The target is a protein containing a cyclophilin TM1367-like domain, and the binder is a minibinder of 86 residues.

Target sequence, possibly one domain of the full protein: MKIRITAGTVSVEAELASTPCAGAVAGVLPVTTSPNEWGDEFYFEVPVHMPLDNTATREVKAGDIGYWPPGNAVAIFFGPTPLSTGQDPVPASEVNIIGRITSDPGSLRNARGAGSIRLEPET

Starting binder: GEGEPEIEMSEEDLREFAKPMLFLSRRARRYLRRLMLGEDEEEIEELEEELSEQERRYARQIAESFRRLSRREQRFILRLLEEEEQ

The predicted pose of the binder on its target:
């Protein structure tokens, strides 16, 4: 499923996977909320309650979109987090991989400090 | 940028580092705090029965990530977790 992510004035294109967790997140779109920041990661709570599944991993890359069960949160990775030792993001604990940014994830660095983030179906 | 291997994080950097811990439920934060202290096995066992297997899994992963901090850094984070319990 194609989606658009808009943080402040910055928009990126993404695609959600077809997993049950990704489908649950897709089912609550559109979402507009205030993002939390954790280094080069936006995250925010969604009304989705899903356990870790077979996509669960701590090995993520810039552009990955995860679901983090401890906070019922979507996490959008666009660069290093406070746990990172290099340029790759390191999540606090495992996330389900639910999608990926298909445009340039690095553009989200220009959206840090944004008061809002919106996820919506593109078509 | 000025990465000296033994410089401890500032309090501002520690608050940023600890944000995921503060996002957890009160019970999960209490469990995480006990894992970081390595004390009070009776309370740990009680919390393990109250928490789901997945909640215990996350808390253990987060606790592992914080073990590499200095004692001062760990004490600061433990105080943050206590303040959020009150």
């Amino acid at each position: 499923m194609k989606i658009r992510i808009t943080a402040g004035t910055v928009s990126v294109e993404a695609e959600l996977a077809s997993t049950p967790c990704a489908g649950a997140v897709a089912g609550v779109l559109p979402v507009t909320t205030s993002p939390n920041e954790w280094g080069d990661e936006f995250y925010f709570e969604v009304p989705v309650h899903m356990p870790l599944d077979n996509t669960a991993t701590r090995e993520v890359k810039a552009g990955d979109i995860g679901y983090w069960p401890p906070g019922n949160a979507v996490a959008i990775f666009f660069g290093p987090t406070p746990l990172s030792t290099g340029q790759d993001p390191v999540p606090a604990s495992e996330v389900n991989i639910i999608g990926r940014i298909t445009s340039d994830p690095g553009s989200l660095r220009n959206a840090r400090g944004a008061g809002s983030i919106r996820l919506e179906p593109e078509t | 940028g000025e990465g000296e291997p033994e410089i401890e994080m500032s309090e501002e950097d520690l608050r940023e580092f600890a944000k995921p811990m503060l996002f957890l439920s009160r019970r999960a934060r209490r469990y995480l705090r006990r894992l970081m202290l390595g004390e009070d096995e009776e309370e740990i066992e009680e919390l393990e029965e109250e928490l789901s297997e997945q909640e215990r899994r996350y808390a253990r992963q987060i606790a592992e990530s914080f073990r590499r901090l200095s004692r001062r850094e760990q004490r600061f984070i433990l105080r943050l977790l206590e303040e959020e319990e009150q």

The site on the target combines strand residues such as Trp38, Tyr43 and Trp68, a helical stretch from Pro69 to Gly71, and loops bearing Leu52, Arg58, Pro82, Leu83 and Glu94. The binder meets it mainly with helices 1 and 4. Every structure and binding effect here is computed rather than measured. Each variant is compared with its parent, the best design so far.

Binder Glu16, in helix 1, hydrogen-bonds through its backbone to target Trp38. Can I order E16Q without worrying about losing binding?

Yes, predicted binding holds steady, and the parent stays. Gln16 keeps that bond and adds one to the backbone of target Glu37. The charge seems dispensable here.

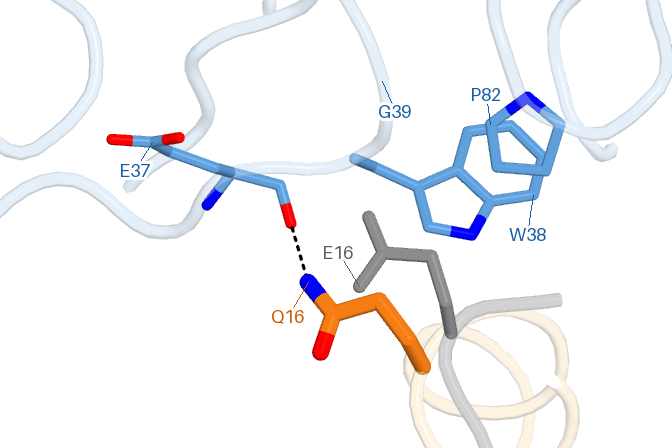
E16Q beside target Glu37, Trp38 and Gly39, with the old side chain gray, the new one orange and target residues blue. Throughout, dashed lines are the polar contacts of just the one model drawn; the text goes by what most predictions agree on, which may be fewer bonds.

Binder Ser65, in helix 4, hydrogen-bonds to target Arg58 and rests against Leu83. Is it true that S65G would leave binding unaffected?

No, binding is predicted to rise, and this variant becomes the parent. Gly65 only grazes Leu83, but binder Glu64 gains a salt bridge with target Arg58, and binder Glu16 settles against Trp38. Removing the serine may free the arginine for a charged partner.

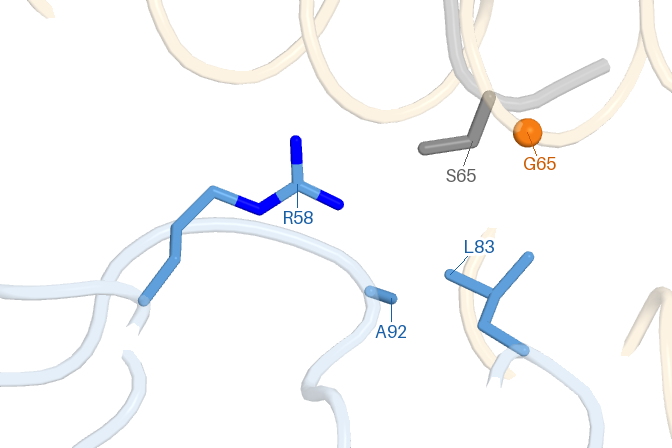
S65G with target Arg58, Leu83 and Ala92.

Binder Glu16 now bonds to target Trp38 and the Gly39 backbone, while binder Arg57, in helix 4, lies against Leu52 and pairs with Glu94. Could you advise whether E16D/R57K weakens or strengthens the grip?

It weakens the predicted grip. Asp16 keeps only its backbone bond to Trp38, and Lys57 keeps the salt bridge but leaves Leu52. Both swaps preserve charge, so lost reach or packing may be responsible, at either position.

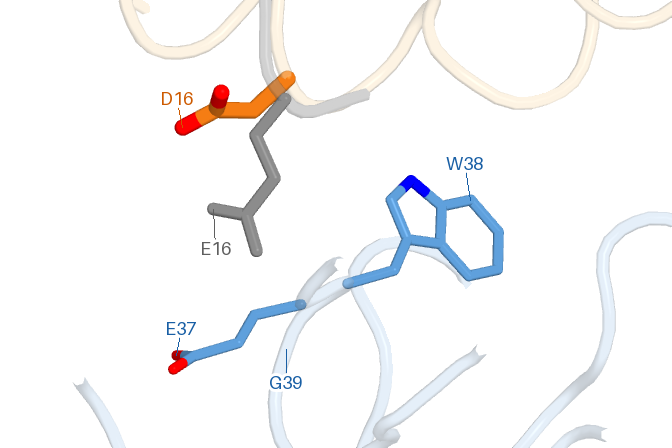
E16D with target Glu37, Trp38 and Gly39.

Would R57Y, replacing that same binder arginine between target Leu52 and Glu94, help or hurt the interaction?

It hurts, by prediction. Tyr57 touches both residues and hydrogen-bonds to Glu94, but a neutral ring cannot form the salt bridge, which is the likely cost. Binder Gln54 also loses its packing on Leu52, and binder Gln61 on target Arg58.

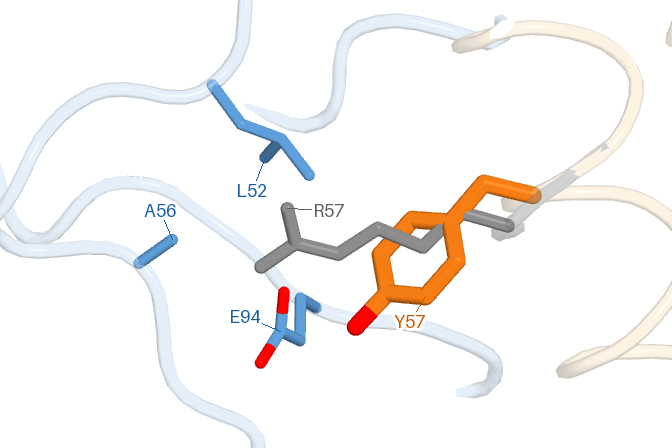
R57Y with target Leu52, Ala56 and Glu94.

In helix 4, binder Tyr58 sits on target Pro70, and binder Arg68 touches Leu83 and bonds to its backbone. Is Y58R/R68K safe to order?

No, predicted binding drops sharply, and the model finds no reliable placement for the binder. A charge beside the nonpolar proline could be unwelcome, or lysine could miss the backbone bond, but neither idea can be checked.

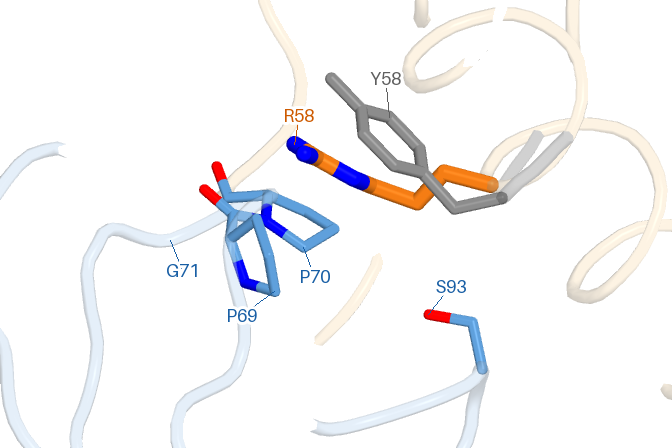
Y58R, laid onto the parent's pose, with target Pro69, Pro70, Gly71 and Ser93.

Binder Pro20, in helix 1, touches target Trp38, Trp68 and Ala92. In helix 4, Gln54 meets target Pro51 and Leu52, and Tyr58 meets Pro70. Would P20R/Q54E/Y58F leave binding unchanged?

No, predicted binding rises greatly, and all three swaps pass into the new parent. Arg20 lies across target Trp38, Tyr43 and Trp68 and forms a salt bridge with Glu41. Glu54 keeps the old contacts, and Phe58 spreads over Leu52, Pro69 and Pro70. Binder Ile7 joins in at Leu83 and Met9 at Trp38 and Pro82, although binder residues 16 and 17 lose their backbone bonds to Trp38. Broader nonpolar packing plausibly helps, but no single swap can take the credit.

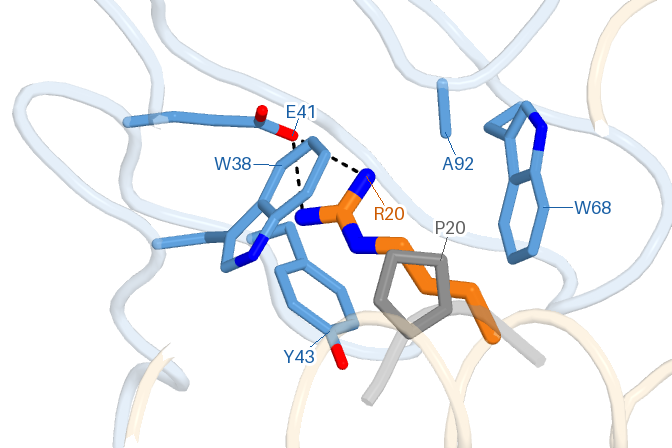
P20R with target Trp38, Glu41, Tyr43, Trp68 and Ala92.

In helix 1, binder Lys19 bonds to target Asn36 and Phe23 covers Trp68, Pro70 and Gly71, while Glu64 pairs with target Arg58. Does K19M/F23H/E64W weaken or strengthen the grip?

It greatly weakens the predicted grip, leaving no trustworthy pose. The swaps remove a hydrogen-bond donor and an acid and make a nonpolar ring more polar. Any of these could matter.

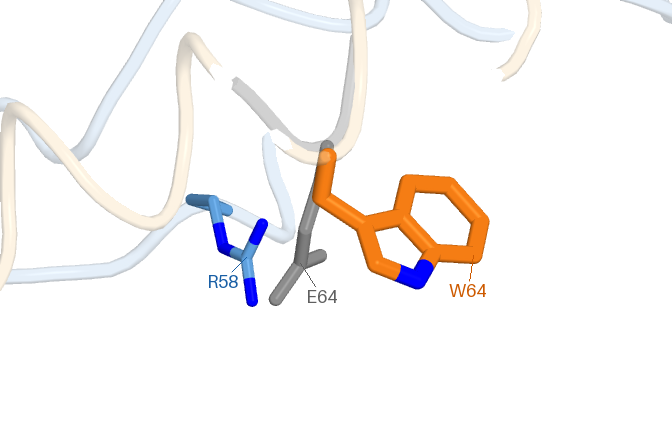
E64W, laid onto the parent's pose, with target Arg58.

Binder Phe17, in helix 1, nestles against target Trp38 and Leu83. Would F17V help or hurt?

It hurts badly in the prediction. Val17 scarcely reaches Trp38. Binder Ile7 leaves Leu83, Met9 leaves Trp38, and Asp13 loses its backbone bond to Trp38, which a few new contacts elsewhere do not offset. The large ring probably holds this nonpolar cluster together.

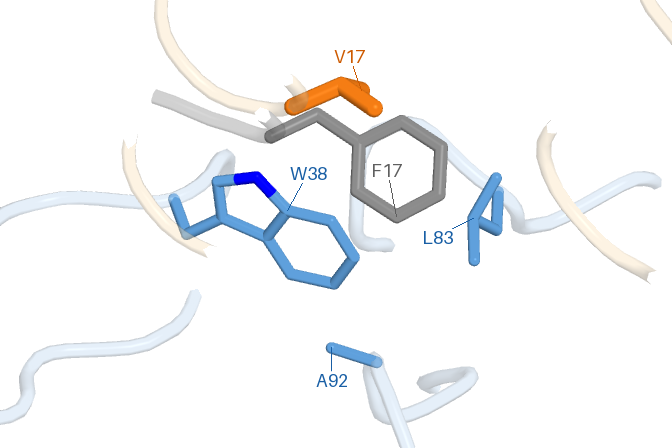
F17V with target Trp38, Leu83 and Ala92.

In this parent, binder Glu16 leans on target Trp38 and Tyr43 and hydrogen-bonds to the latter. Can I order E16Q here without losing binding?

Yes, binding is expected to stay about level, and the parent is retained. Gln16 keeps Trp38 but lets go of Tyr43, suggesting that this hydrogen bond adds little.

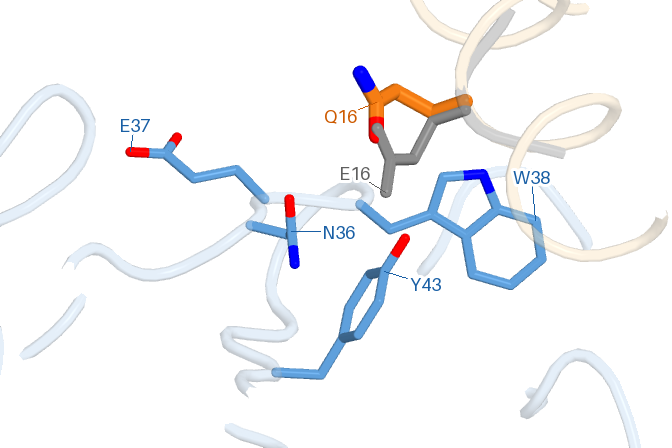
E16Q with target Asn36, Glu37, Trp38 and Tyr43.

Binder Met9, in the loop before helix 1, touches target Trp38, Pro82 and Leu83, and Glu16 touches Trp38 and Tyr43. Is it true that M9V/E16F would leave binding unaffected?

No, computed binding falls steeply. Val9 reaches only Pro82, Phe16 merely brushes Glu37, Trp38 and Tyr43, and binder Ile7 slips off Leu83. Valine may be too short or the ring a poor fit, and the two effects cannot be separated.

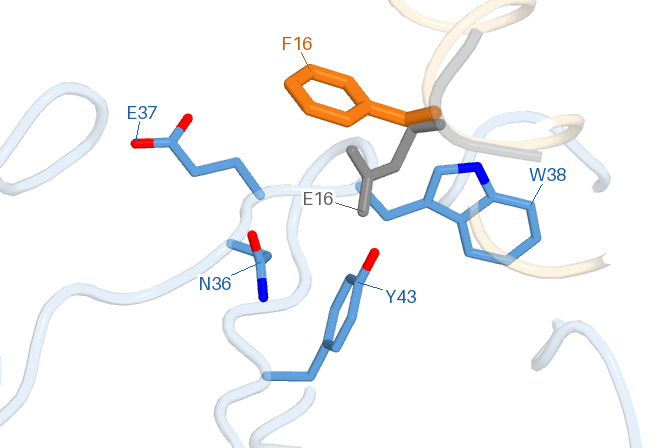
E16F with target Asn36, Glu37, Trp38 and Tyr43.

Binder Met9 and Phe17 both contact target Trp38 and Leu83. Could you tell me whether M9W/F17I weakens or strengthens the grip?

The modelled grip is much weaker. Trp9 keeps Pro82 and Leu83, and Ile17 touches only Pro82, so neither holds Trp38. Binder Asp13 also loses its bond there. As with valine at position 17, greasiness alone seems unable to replace the right shape.

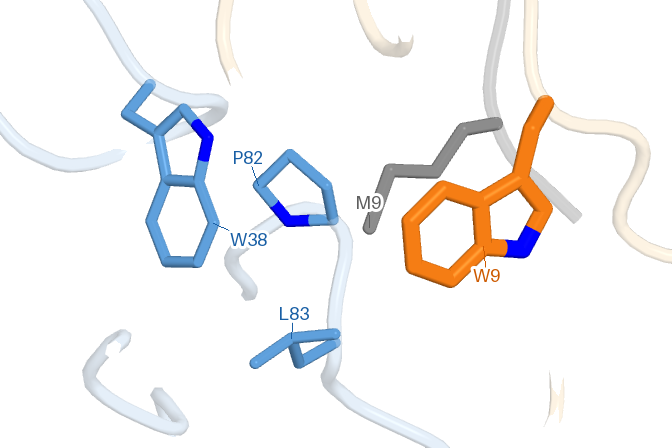
M9W with target Trp38, Pro82 and Leu83.

Binder loop residue Glu8 grazes target Pro82, Asp13 in helix 1 touches Pro82 and bonds through its backbone to Trp38, and Phe58 covers Leu52, Pro69 and Pro70. Would E8Q/D13K/F58M help or hurt?

The prediction is that it hurts greatly. Gln8 makes no lasting contact, Lys13 keeps Pro82 but loses the bond, and binder Met9 leaves Trp38 and Leu83. Met58 retains the ring's partners and adds Ser93, so the trouble may lie nearer the charge reversal at position 13.

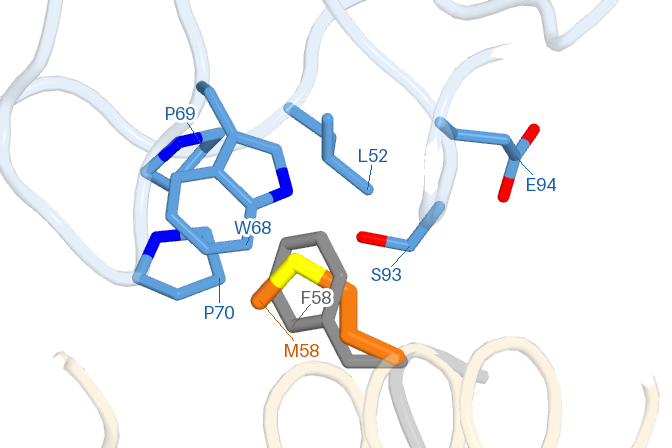
F58M with target Leu52, Pro69, Pro70 and Ser93.

With binder Glu8 near target Pro82, Phe58 on Leu52 and the proline pair, and Glu64 paired with target Arg58, can I safely order E8M/F58E/E64F?

No, a large drop is predicted, with no dependable pose. Putting an acid on a nonpolar patch and removing the arginine's partner are both plausible causes.

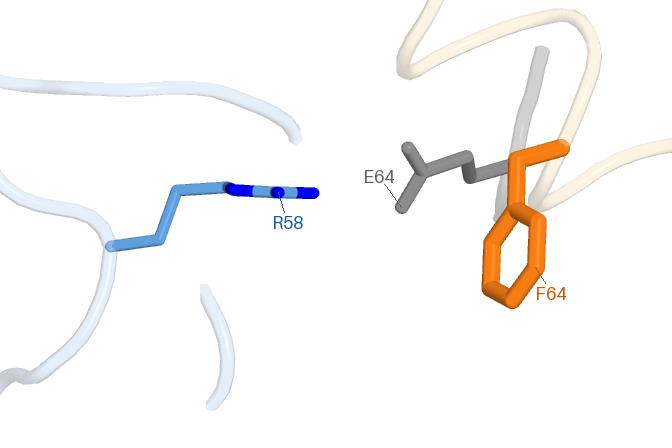
E64F, laid onto the parent's pose, with target Arg58.

Binder Met9 spans target Trp38, Pro82 and Leu83, and Arg57 pairs with Glu94. Binder Gln61, in helix 4, touches target Arg58 and Ser93 and bonds to Glu94's side chain and backbone. Would M9V/R57Y/Q61Y leave binding as it is?

No, expected binding plunges, and the binder cannot be placed with confidence. R57Y was already unfavorable alone in an earlier parent, and a second tyrosine may further disrupt the polar network around Glu94. The share due to M9V is unknown.

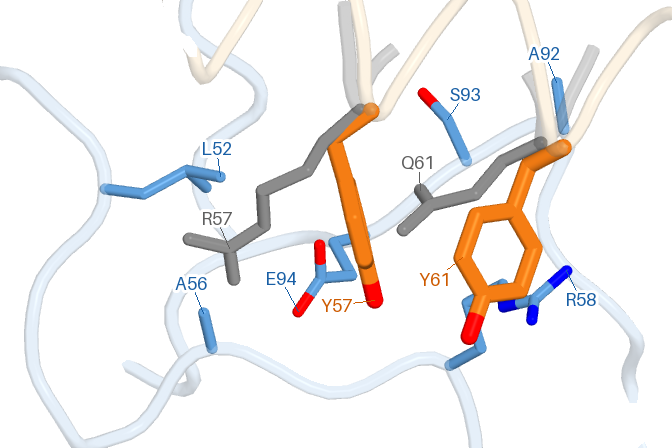
Q61Y and R57Y, laid onto the parent's pose, with target Leu52, Arg58, Ser93 and Glu94.

Binder Arg20 lies on target Trp38, Tyr43 and Trp68 and pairs with Glu41, while Phe58 covers Leu52, Pro69 and Pro70. Does R20M/F58T weaken or strengthen the grip?

It strengthens the predicted grip, and this variant becomes the parent. Met20 keeps all three aromatic partners without the salt bridge, and Thr58 only skims Leu52, Pro70 and Ser93. Methionine may suit the rings without the cost of burying a charge, but the contacts alone do not explain the gain or assign it to either swap.

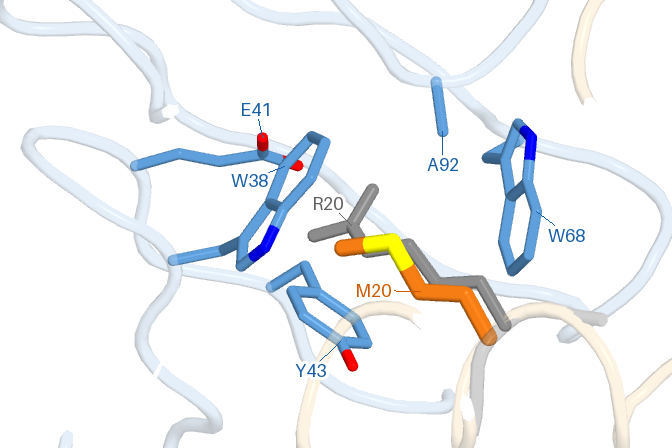
R20M with target Trp38, Glu41, Tyr43 and Trp68.

Binder loop residue Ile7 rests on target Leu83, Glu16 on Trp38 and Tyr43, and Phe17 on Trp38 and Ala92. Would I7Y/E16Y/F17Y help or hurt?

It does considerable harm in the model. Tyr7 leaves Leu83 and hardly touches Pro82, Tyr16 trades Tyr43 for Asn36, and Tyr17 contacts Trp38 and Leu83. Three bulky, hydroxyl-bearing rings may fit this region poorly, though none can be singled out.

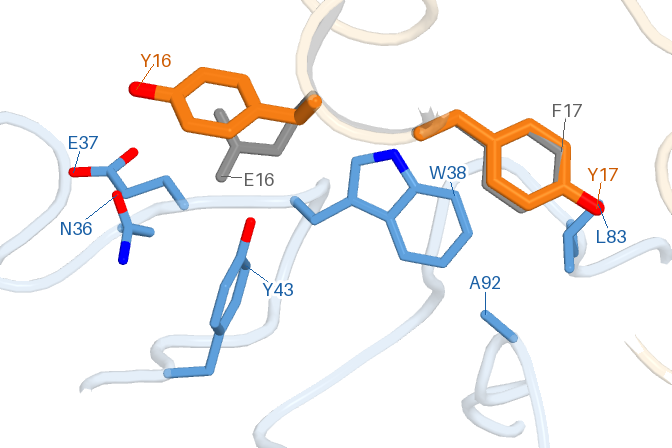
E16Y and F17Y with target Asn36, Trp38, Tyr43, Leu83 and Ala92.

Binder Glu16 and Phe17 both touch target Trp38, and Gln61 bonds twice to Glu94. Can I order E16P/F17H/Q61E without worrying about binding?

No, predicted binding drops heavily. Pro16 makes only faint contacts, His17 shifts to Pro82, and binder Ile7 and Met9 come off Leu83. Glu61 keeps the bond to Glu94's backbone but sets one acid beside another. Repulsion, a helix strained by proline and lost packing could all contribute.

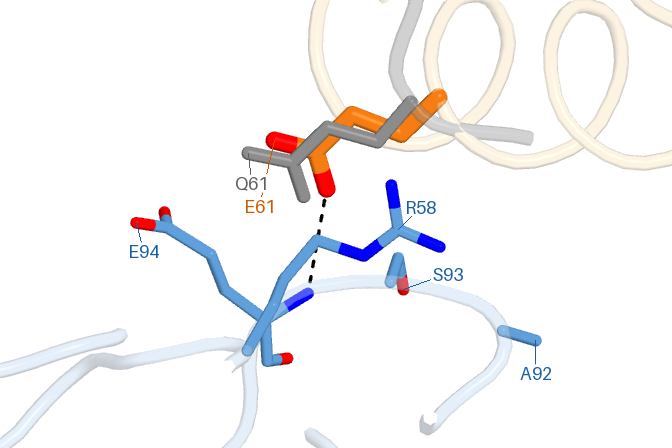
Q61E with target Arg58, Ser93 and Glu94.

The best design overall is the R20M/F58T variant, which differs from the start by P20M/Q54E/Y58T/S65G and is predicted to bind far better, with a confidently modelled interface.

Its sequence: GEGEPEIEMSEEDLREFAKMMLFLSRRARRYLRRLMLGEDEEEIEELEEELSEEERRTARQIAEGFRRLSRREQRFILRLLEEEEQ

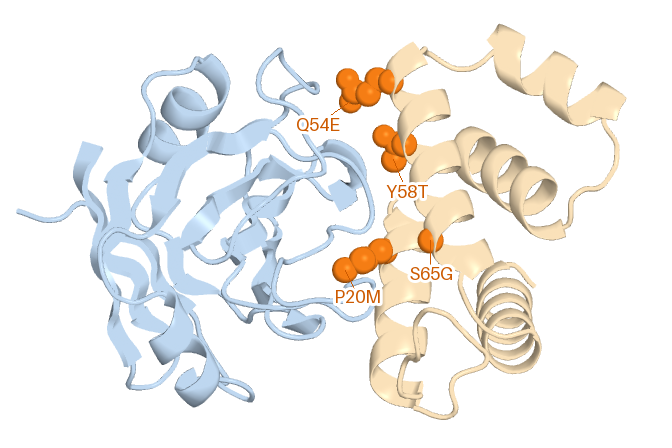
The final complex, with the target pale blue, the binder pale orange and side chains that differ from the start as orange spheres.

For this target, the predictions favor close nonpolar packing around Trp38, Tyr43, Trp68, Pro82 and Leu83. The binder supplies it with Ile7, Met9, a long side chain such as methionine at position 20, and Phe17, which has the clearest individual support. Binder Phe23 covers target Trp68 and Pro70, and Asp13 bonds through its backbone to Trp38. Position 16 accepts glutamate or glutamine.

On helix 4, they favor Arg57 and neutral Gln61 facing target Glu94, Glu64 facing target Arg58, and glycine over serine at position 65. Binder position 58 does not require a ring.

They argue against valine at binder position 17 and tyrosine at 57. On weaker evidence, from combined swaps, they also discourage charges at binder position 58, lysine at 13, an acid at 61 and aromatic rings at 16 or 64.